# Shaping a nanobody against a bacterial aldolase

The target is a protein from Alphaproteobacteria annotated as an aldolase, and the sequence used here may be a single domain of it.

Target sequence: MSTFDDRERAHESKFALDAELRFKAEARRNRLLGEWAAGLLGKTGDEARTYALTVVSSDFDEPGEEDVFRKISADLAGKADEATIRARMAECRAEARRQILEEI

The binder is a nanobody (VHH) of 123 residues, with three variable loops, CDR1, CDR2 and CDR3, on a supporting framework.

Starting design: QVQLVESGGGVVQPGRSLRLSCAASGFTSKYYIMGWYRQAPGKQRELVASIRGRKDIKNYADSVKGRFTISRDNSKNTMYLQMNSLKPEDTAVYYCARFELNDTEDIDVEFYWGQGTQVTVSS

Co-folded model of the target and the binder:
Amino acid sequence: MSTFDDRERAHESKFALDAELRFKAEARRNRLLGEWAAGLLGKTGDEARTYALTVVSSDFDEPGEEDVFRKISADLAGKADEATIRARMAECRAEARRQILEEI
Amino acid sequence: QVQLVESGGGVVQPGRSLRLSCAASGFTSKYYIMGWYRQAPGKQRELVASIRGRKDIKNYADSVKGRFTISRDNSKNTMYLQMNSLKPEDTAVYYCARFELNDTEDIDVEFYWGQGTQVTVSS
């Protein structure tokens, strides 16, 4: 069986080659990030879902991780610093890919 | 009920131009991305160009930058791909694609594809 590192390389290759999977993973990442940020904002239930939707939908207007970072950074002013947000975005990227691949 | 219909493909000589159209009908979501993908025999489907958002933000594959232009006419629900300076390497089936946000139950993305239109560039 492949090692953990070999599995990660296989995941990156699959997402590099399949644009549908890439879009699914980007949306999932933004949902996970939005859910995390909603928690820091004290939101629960429907409020948290609505907030996460704003994070996902923002990427449909403007592409790129920097636009998402700017939104999250502004919303979390005083609750998380930029390094924390960047680290969380990276964690969400990896987790989103894992989740999407398990669902196919 | 929802539908994407491509048109405008054909056989042309190298250096010539074609314009592809993609007519969309039945869609109601306001958050979506439209794009053109292509697939040559024996190759994987690849992004050619995409267009998104209220500002029509465009993205192009490196292999087509400066030659191809994506655009859309929202009054006709139609997206276009102007393909100039065509090369044999552009020979492929071209697919219209729409990726839209579904927010009814879970936040997720839905994908819709047209049937494809053949573009052949040969002497």
């Amino acid at each position: 069986m492949s090692t953990f590192d070999d599995r990660e390389r296989a995941h990156e290759s699959k997402f590099a080659l399949d644009a549908e999977l890439r879009f699914k993973a980007e949306a999932r990442r933004n949902r996970l990030l939005g859910e995390w940020a909603a928690g820091l904002l004290g939101k629960t239930g429907d409020e948290a879902r609505t907030y996460a939707l704003t994070v996902v939908s923002s990427d449909f207007d403007e592409p790129g991780e920097e636009d998402v970072f700017r939104k999250i950074s502004a919303d979390l002013a005083g609750k998380a610093d930029e390094a924390t947000i960047r680290a969380r975005m990276a964690e969400c990227r990896a987790e989103a890919r894992r989740q999407i691949l398990e669902e196919i | 009920q929802v539908q994407l219909v491509e048109s405008g493909g054909g056989v042309v000589q190298p250096g010539r131009s074609l314009r592809l159209s993609c007519a969309a009908s039945g869609f109601t979501s306001k958050y979506y991305i439209m794009g053109w993908y292509r697939q040559a025999p024996g190759k994987q489907r690849e992004l050619v160009a995409s267009i998104r958002g209220r500002k029509d933000i465009k993205n192009y594959a490196d292999s087509v930058k400066g030659r191809f232009t994506i655009s859309r006419d929202n009054s006709k629900n139609t997206m276009y791909l102007q393909m100039n300076s065509l090369k044999p390497e552009d020979t492929a089936v071209y697919y219209c694609a729409r990726f839209e946000l579904n927010d009814t139950e879970d936040i997720d993305v839905e994908f819709y594809w047209g049937q494809g239109t053949q573009v052949t560039v040969s002497s």

Numbering runs sequentially along each chain and follows no antibody scheme. The site on the target is mostly helical. One stretch presents A19, E20, F23, K24 and R31, while another runs from R49 through L53, V56 and F60 into a loop carrying E62 and P63.

Each design mutates the working design, meaning the best one so far. All structures and effects described here come from computational prediction, and none has been confirmed by experiment.

## The hydrophobic surface and its edges

The first design, I33R in CDR1, is predicted to destabilize the complex. The binder's I33 rests against the target's F23 and F60. Arginine keeps those contacts, adds salt bridges to target E26 and D59, and hydrogen bonds to the backbone of D59, while binder Y31 loses touch with target F60. The cost of stripping water from a charge beside these aromatic rings may outweigh the new bonds. Isoleucine stays.

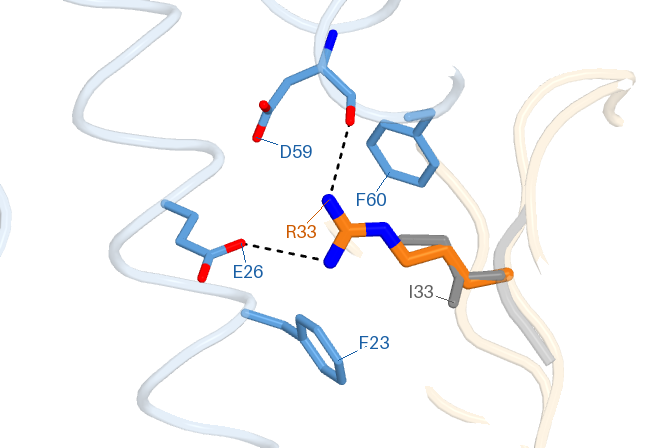
Binder mutation I33R beside target F23, E26, D59 and F60, with the old side chain in gray, the new one in orange and target residues in blue. Dashes in these pictures mark polar contacts in a single prediction; the text goes by what most predictions agree on, which may be fewer bonds.

In CDR3, I107E is predicted to destabilize the complex severely. The isoleucine nestles among target R31, R49, A52, L53 and V56, and its backbone hydrogen bonds to R31. The glutamate cannot be placed reliably, so its contacts are unknown. A carboxylate probably suits this largely nonpolar hollow poorly, despite the arginines at its rim, and the mutation is dropped.

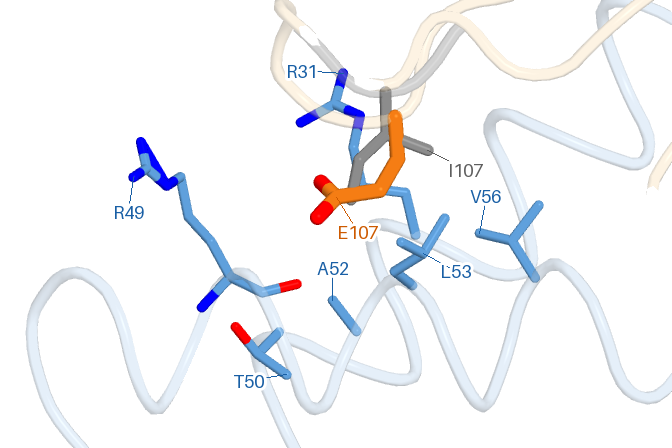
Binder mutation I107E among target R31, R49, A52, L53 and V56.

Nearby in the same loop, E105W is predicted to leave stability about the same. The backbone of binder E105 hydrogen bonds to target R49, whereas tryptophan leans against that arginine instead. The backbone bond to target R31 also passes from binder I107 to D106. These exchanges seem to balance, and E105 is retained.

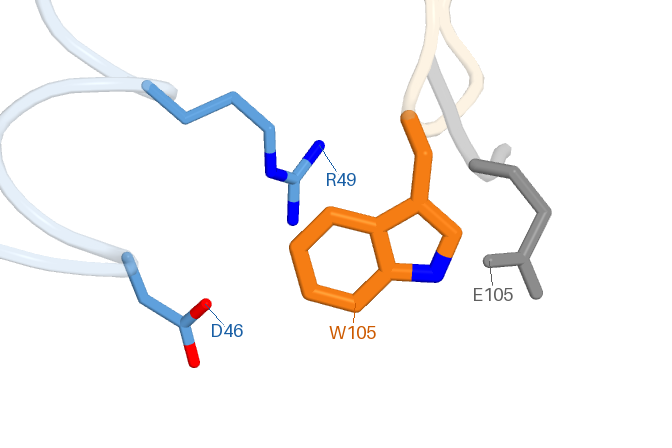
Binder mutation E105W with target D46 and R49.

The CDR2 mutation I57R has little predicted effect on the complex. Isoleucine touches target E62 and P63, and arginine keeps the proline contact while forming a salt bridge with E62. However, binder R54 loses its salt bridge to target D61, so the new ion pair may merely replace an old one. The working design is unchanged.

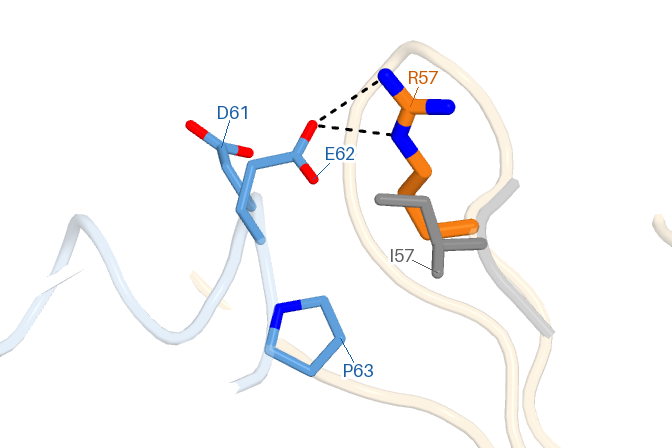
Binder mutation I57R near target D61, E62 and P63.

Also in CDR2, R52L is predicted to destabilize the complex. The arginine hydrogen bonds to the backbone of target D59 and lies against P63. Leucine touches target F60 and P63, but its side chain cannot donate a hydrogen bond, and binder I57 loses contact with target E62. Nonpolar contact appears to be a poor substitute for the polar bond, so R52 remains.

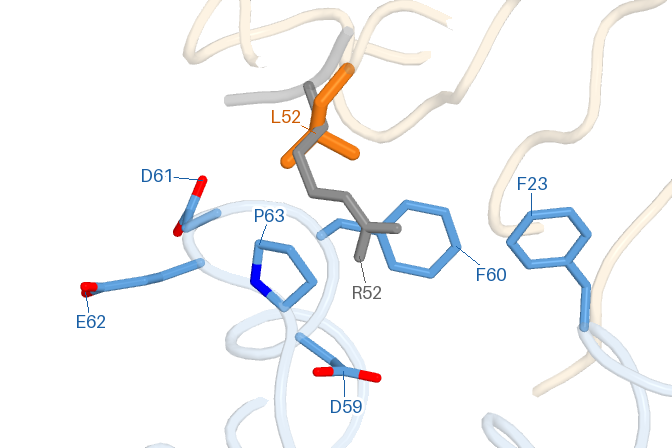
Binder mutation R52L with target F23 and the stretch from D59 to P63.

## CDR3 and CDR1 along the target helix

A design carrying E100K in CDR3 is predicted to destabilize the complex. The glutamate only grazes target F60, and lysine finds no lasting partner on the target. Elsewhere, binder R52 and D108 gain salt bridges to target E26 and R28, respectively, but binder Y31 parts from target S57 and F60, and binder L101 from S57. The damage may therefore be indirect, through the seating of neighboring residues. E100 is kept.

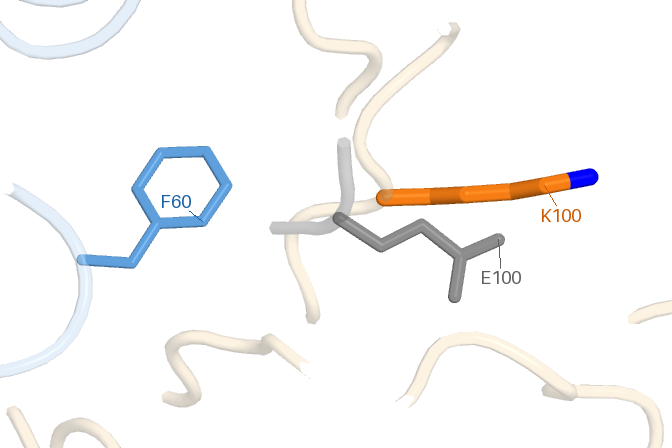
Binder mutation E100K beside target F60.

With E105T, predicted stability is essentially unchanged. Threonine makes the same backbone hydrogen bond to target R49 as glutamate does. Together with the tryptophan result, this suggests that the side chain here matters little, and the mutation is not carried forward.

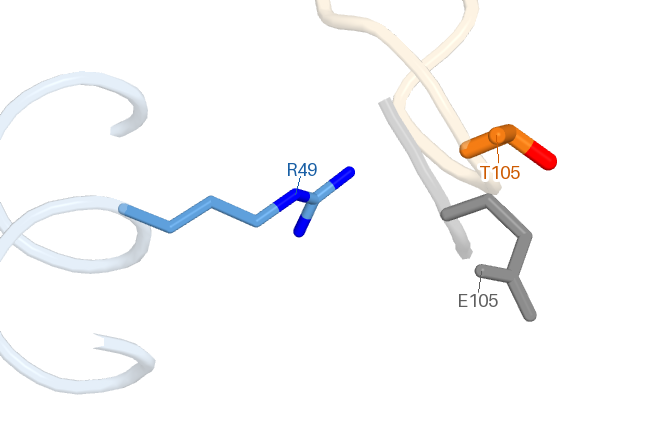
Binder mutation E105T next to target R49.

In CDR1, Y32L is predicted to destabilize the complex. The tyrosine makes only glancing contact with target F60, while leucine settles against target S57. The salt bridges to target E26 and R28 appear again, but binder L101 loses target S57, binder I57 loses target P63, and framework W113 loses its hydrogen bond to target E20. Like E100, binder Y32 may help position other residues while making little contact itself, and it stays.

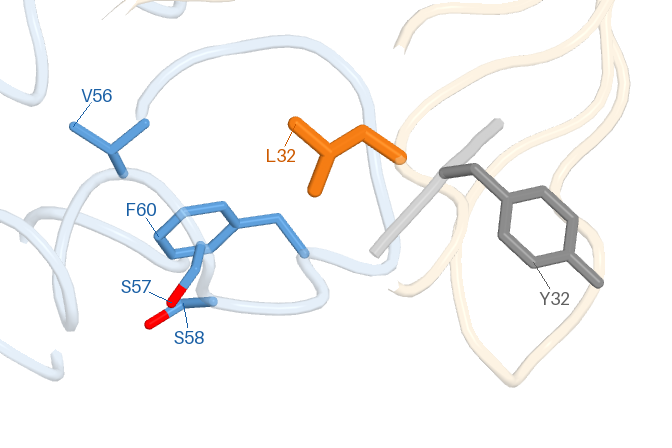
Binder mutation Y32L with target V56, S57, S58 and F60.

One position earlier, Y31N is predicted to be roughly neutral. The tyrosine lies against target S57 and F60, which the shorter asparagine scarcely reaches. Those ring contacts apparently contribute little, although weakening them brings no gain either. The working design is still the starting sequence.

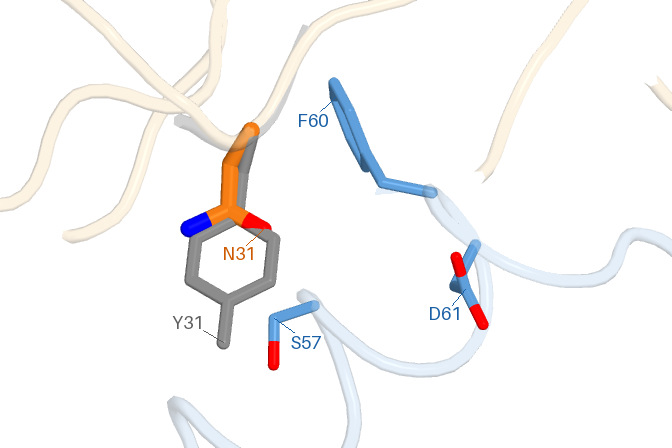
Binder mutation Y31N near target S57, F60 and D61.

At the same position, Y31H is predicted to stabilize the complex. Histidine keeps the contact with target S57, gives up F60, and both touches and hydrogen bonds to D61. CDR2 adjusts as well: R52 shifts its hydrogen bond from the backbone of target D59 to that of F60, K55 meets target E62, R54 loses its salt bridge to target D61, and I57 leaves target P63.

Since asparagine brings no gain, polarity alone seems insufficient, and the histidine ring may have the reach and geometry to engage the aspartate. Y31H enters the working design.

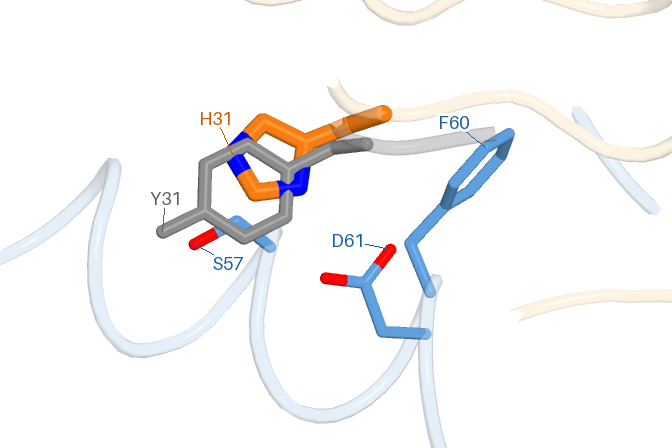
Binder mutation Y31H near target S57, F60 and D61.

## The target loop and the nonpolar hollow

On this background, I57F in CDR2 makes no appreciable difference to predicted stability. The isoleucine now touches only target E62, and phenylalanine adds P63. In exchange, binder H31 fits less closely against target D61, binder K55 leaves E62, and the hydrogen bond from binder R52 returns to the backbone of target D59. Neither a charge nor a ring improves this position, so I57 remains.

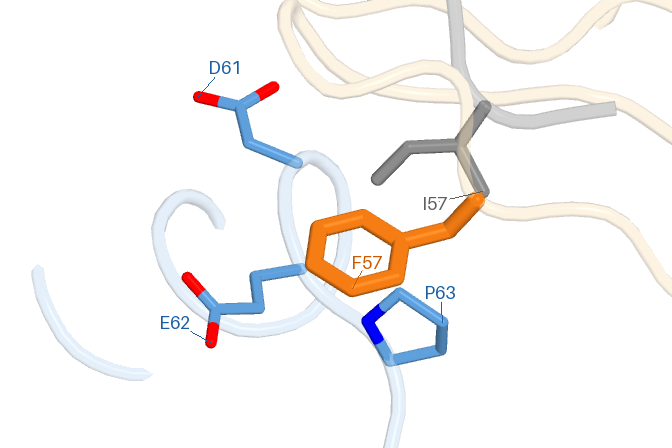
Binder mutation I57F with target D61, E62 and P63.

The CDR3 mutation I107V is predicted to destabilize the complex. Valine preserves the backbone hydrogen bond to target R31 and the contacts with R31, L53 and V56, but being a carbon shorter, it no longer reaches A52. Taken with the glutamate result, this suggests that the hollow needs a side chain that is both nonpolar and large enough to fill it. I107 is kept.

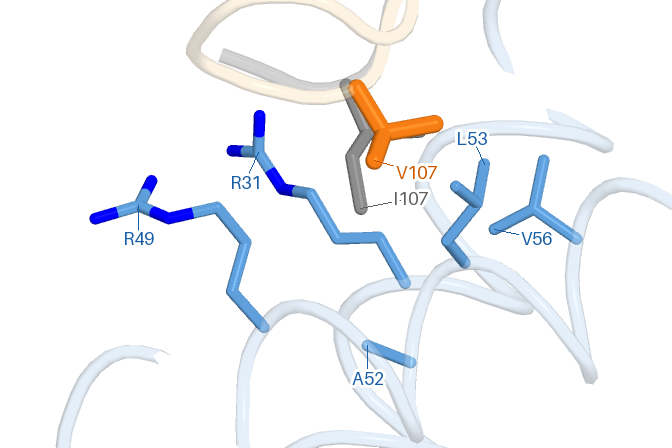
Binder mutation I107V among target R31, R49, A52, L53 and V56.

## The aromatic patch and its surroundings

Near the start of CDR3, F99I is predicted to stabilize the complex. Phenylalanine contacts only target F23, whereas isoleucine touches F23 and F60. Binder F111 also gains contact with F23 and binder R52 with target D61, although binder V109 leaves F60 and binder D108 loses a salt bridge to target K24. The branched side chain may fit against the target's rings more snugly. F99I joins Y31H in the working design.

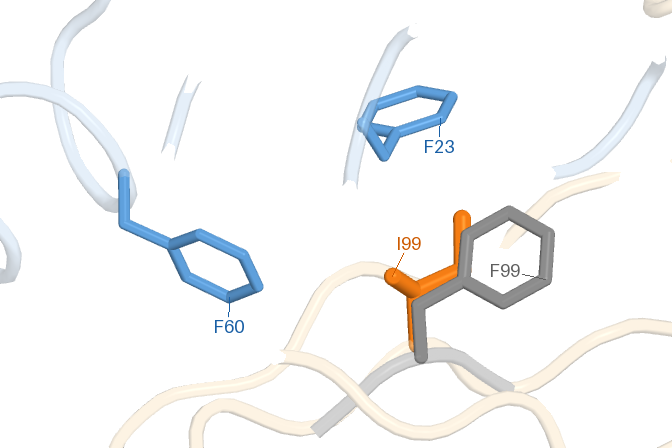
Binder mutation F99I beside target F23 and F60.

Further along CDR3, D103T is predicted to neither stabilize nor destabilize the complex appreciably. Aspartate and threonine each sit against target L53 and hydrogen bond through their backbone to target R49. The negative charge seems dispensable, as one might expect for a main-chain interaction. With nothing gained, D103 stays.

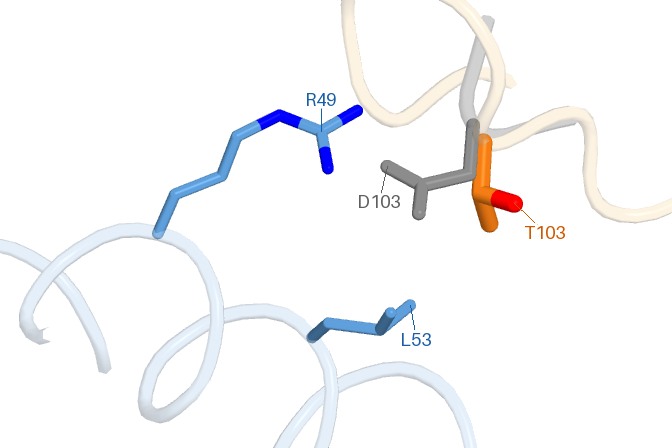
Binder mutation D103T with target R49 and L53.

The next design revisits I33R, now alongside H31 and I99, and is predicted to destabilize the complex strongly. Arginine again keeps the isoleucine's contacts with target F23 and F60. This time it hydrogen bonds to the backbones of target D59 and F60 without forming salt bridges. Binder R52 loses its own bond to the F60 backbone, and binder K55 loses its contact and salt bridge with target E62.

The new arginine may be competing with R52 while also bringing an unpaired charge to a nonpolar surface. I33 is again retained.

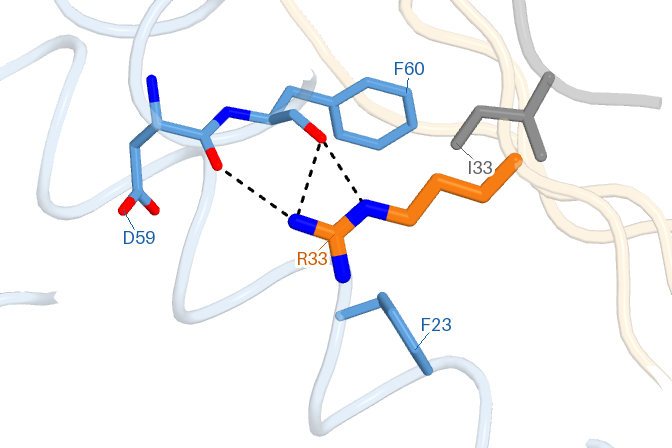
Binder mutation I33R beside target F23, D59 and F60.

Back in CDR3, I99W is predicted to stabilize the complex. Tryptophan gives up the isoleucine's contact with target F60, but spreads over A19, E20 and F23 and hydrogen bonds to the backbone of E20. The framework also engages: R45 forms salt bridges with target D18 and E20, and L47 meets target A19. Binder F111 and R52 lose the contacts they gained with F99I.

Size alone cannot explain this position, since a smaller and a larger residue each improve on phenylalanine. Both reach target surface beyond F23, and the indole's NH group may give tryptophan its further advantage. I99W is carried forward.

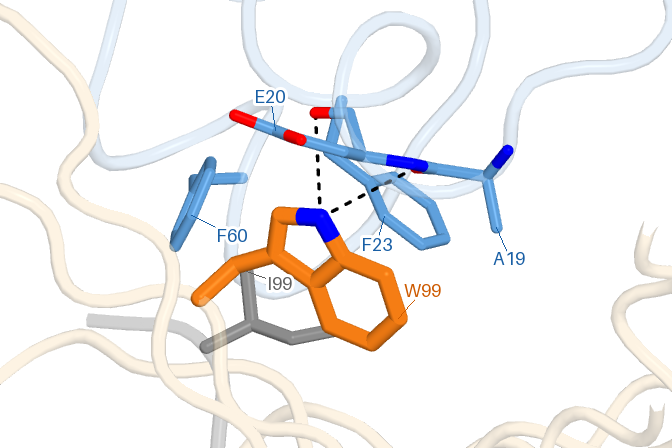
Binder mutation I99W with target A19, E20, F23 and F60.

In CDR2, R52K is predicted to destabilize the complex by a large margin. In the working design, the arginine forms a salt bridge with target E26, hydrogen bonds to the backbones of D59 and F60, and touches P63. Lysine retains only the D59 bond and the P63 contact. The framework contacts with target D18, A19 and E20 just gained by R45 and L47 also vanish, although binder F111 picks up target F23 and K24.

Positive charge is evidently not enough. The leucine and lysine results together suggest a need for arginine's broad guanidinium group, which can hold several acceptors at once. R52 stays.

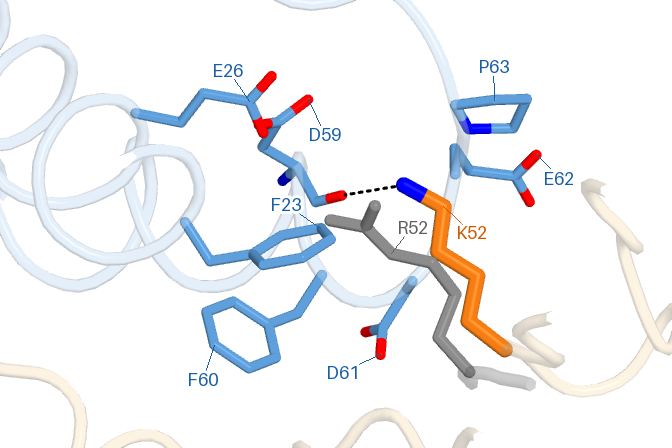
Binder mutation R52K with target F23, E26 and the stretch from D59 to P63.

## The whole interface

The best design overall carries Y31H and F99W, the latter reached by way of isoleucine. Its complex is predicted to be far more stable than the starting one, and its interface is modelled with confidence.

Final design: QVQLVESGGGVVQPGRSLRLSCAASGFTSKHYIMGWYRQAPGKQRELVASIRGRKDIKNYADSVKGRFTISRDNSKNTMYLQMNSLKPEDTAVYYCARWELNDTEDIDVEFYWGQGTQVTVSS

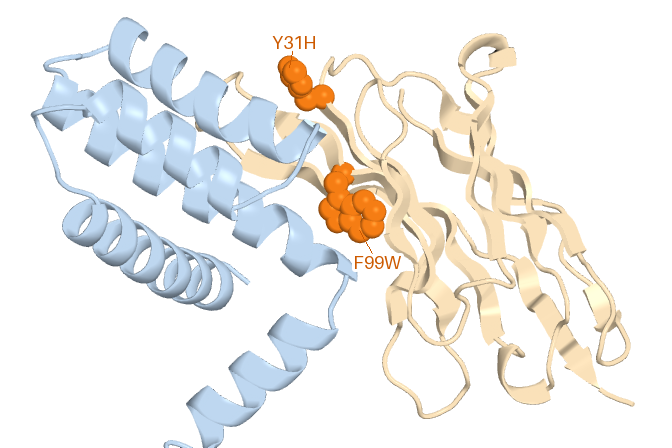
The whole final complex, with the target in pale blue, the binder in pale orange and the side chains that differ from the start as orange spheres.

The predictions favor a binder that covers the target's nonpolar surface with well-fitted hydrophobic side chains. Isoleucine at binder position 107 fills the hollow around target A52, L53 and V56, and isoleucine at 33 covers target F23 and F60. Tryptophan at 99 extends that coverage to target A19 and E20 and adds a hydrogen bond.

Around this core, they favor precisely placed polar groups: histidine at binder position 31 for target D61, and arginine at 52 for target E26 and the backbone of D59 and F60. In the final model, binder R45, K55 and D108 add salt bridges and L101 adds nonpolar contact, though none of these is tested by mutation. Binder positions 57, 103 and 105 tolerate the substitutions tried without benefiting from them.

The changes to avoid in the binder, by these predictions, are placing a charge at 33 or 107, shortening I107, and replacing R52, even with lysine. Y32 and E100 also call for caution, because mutating them can disturb the modelled interface even though they hardly contact the target.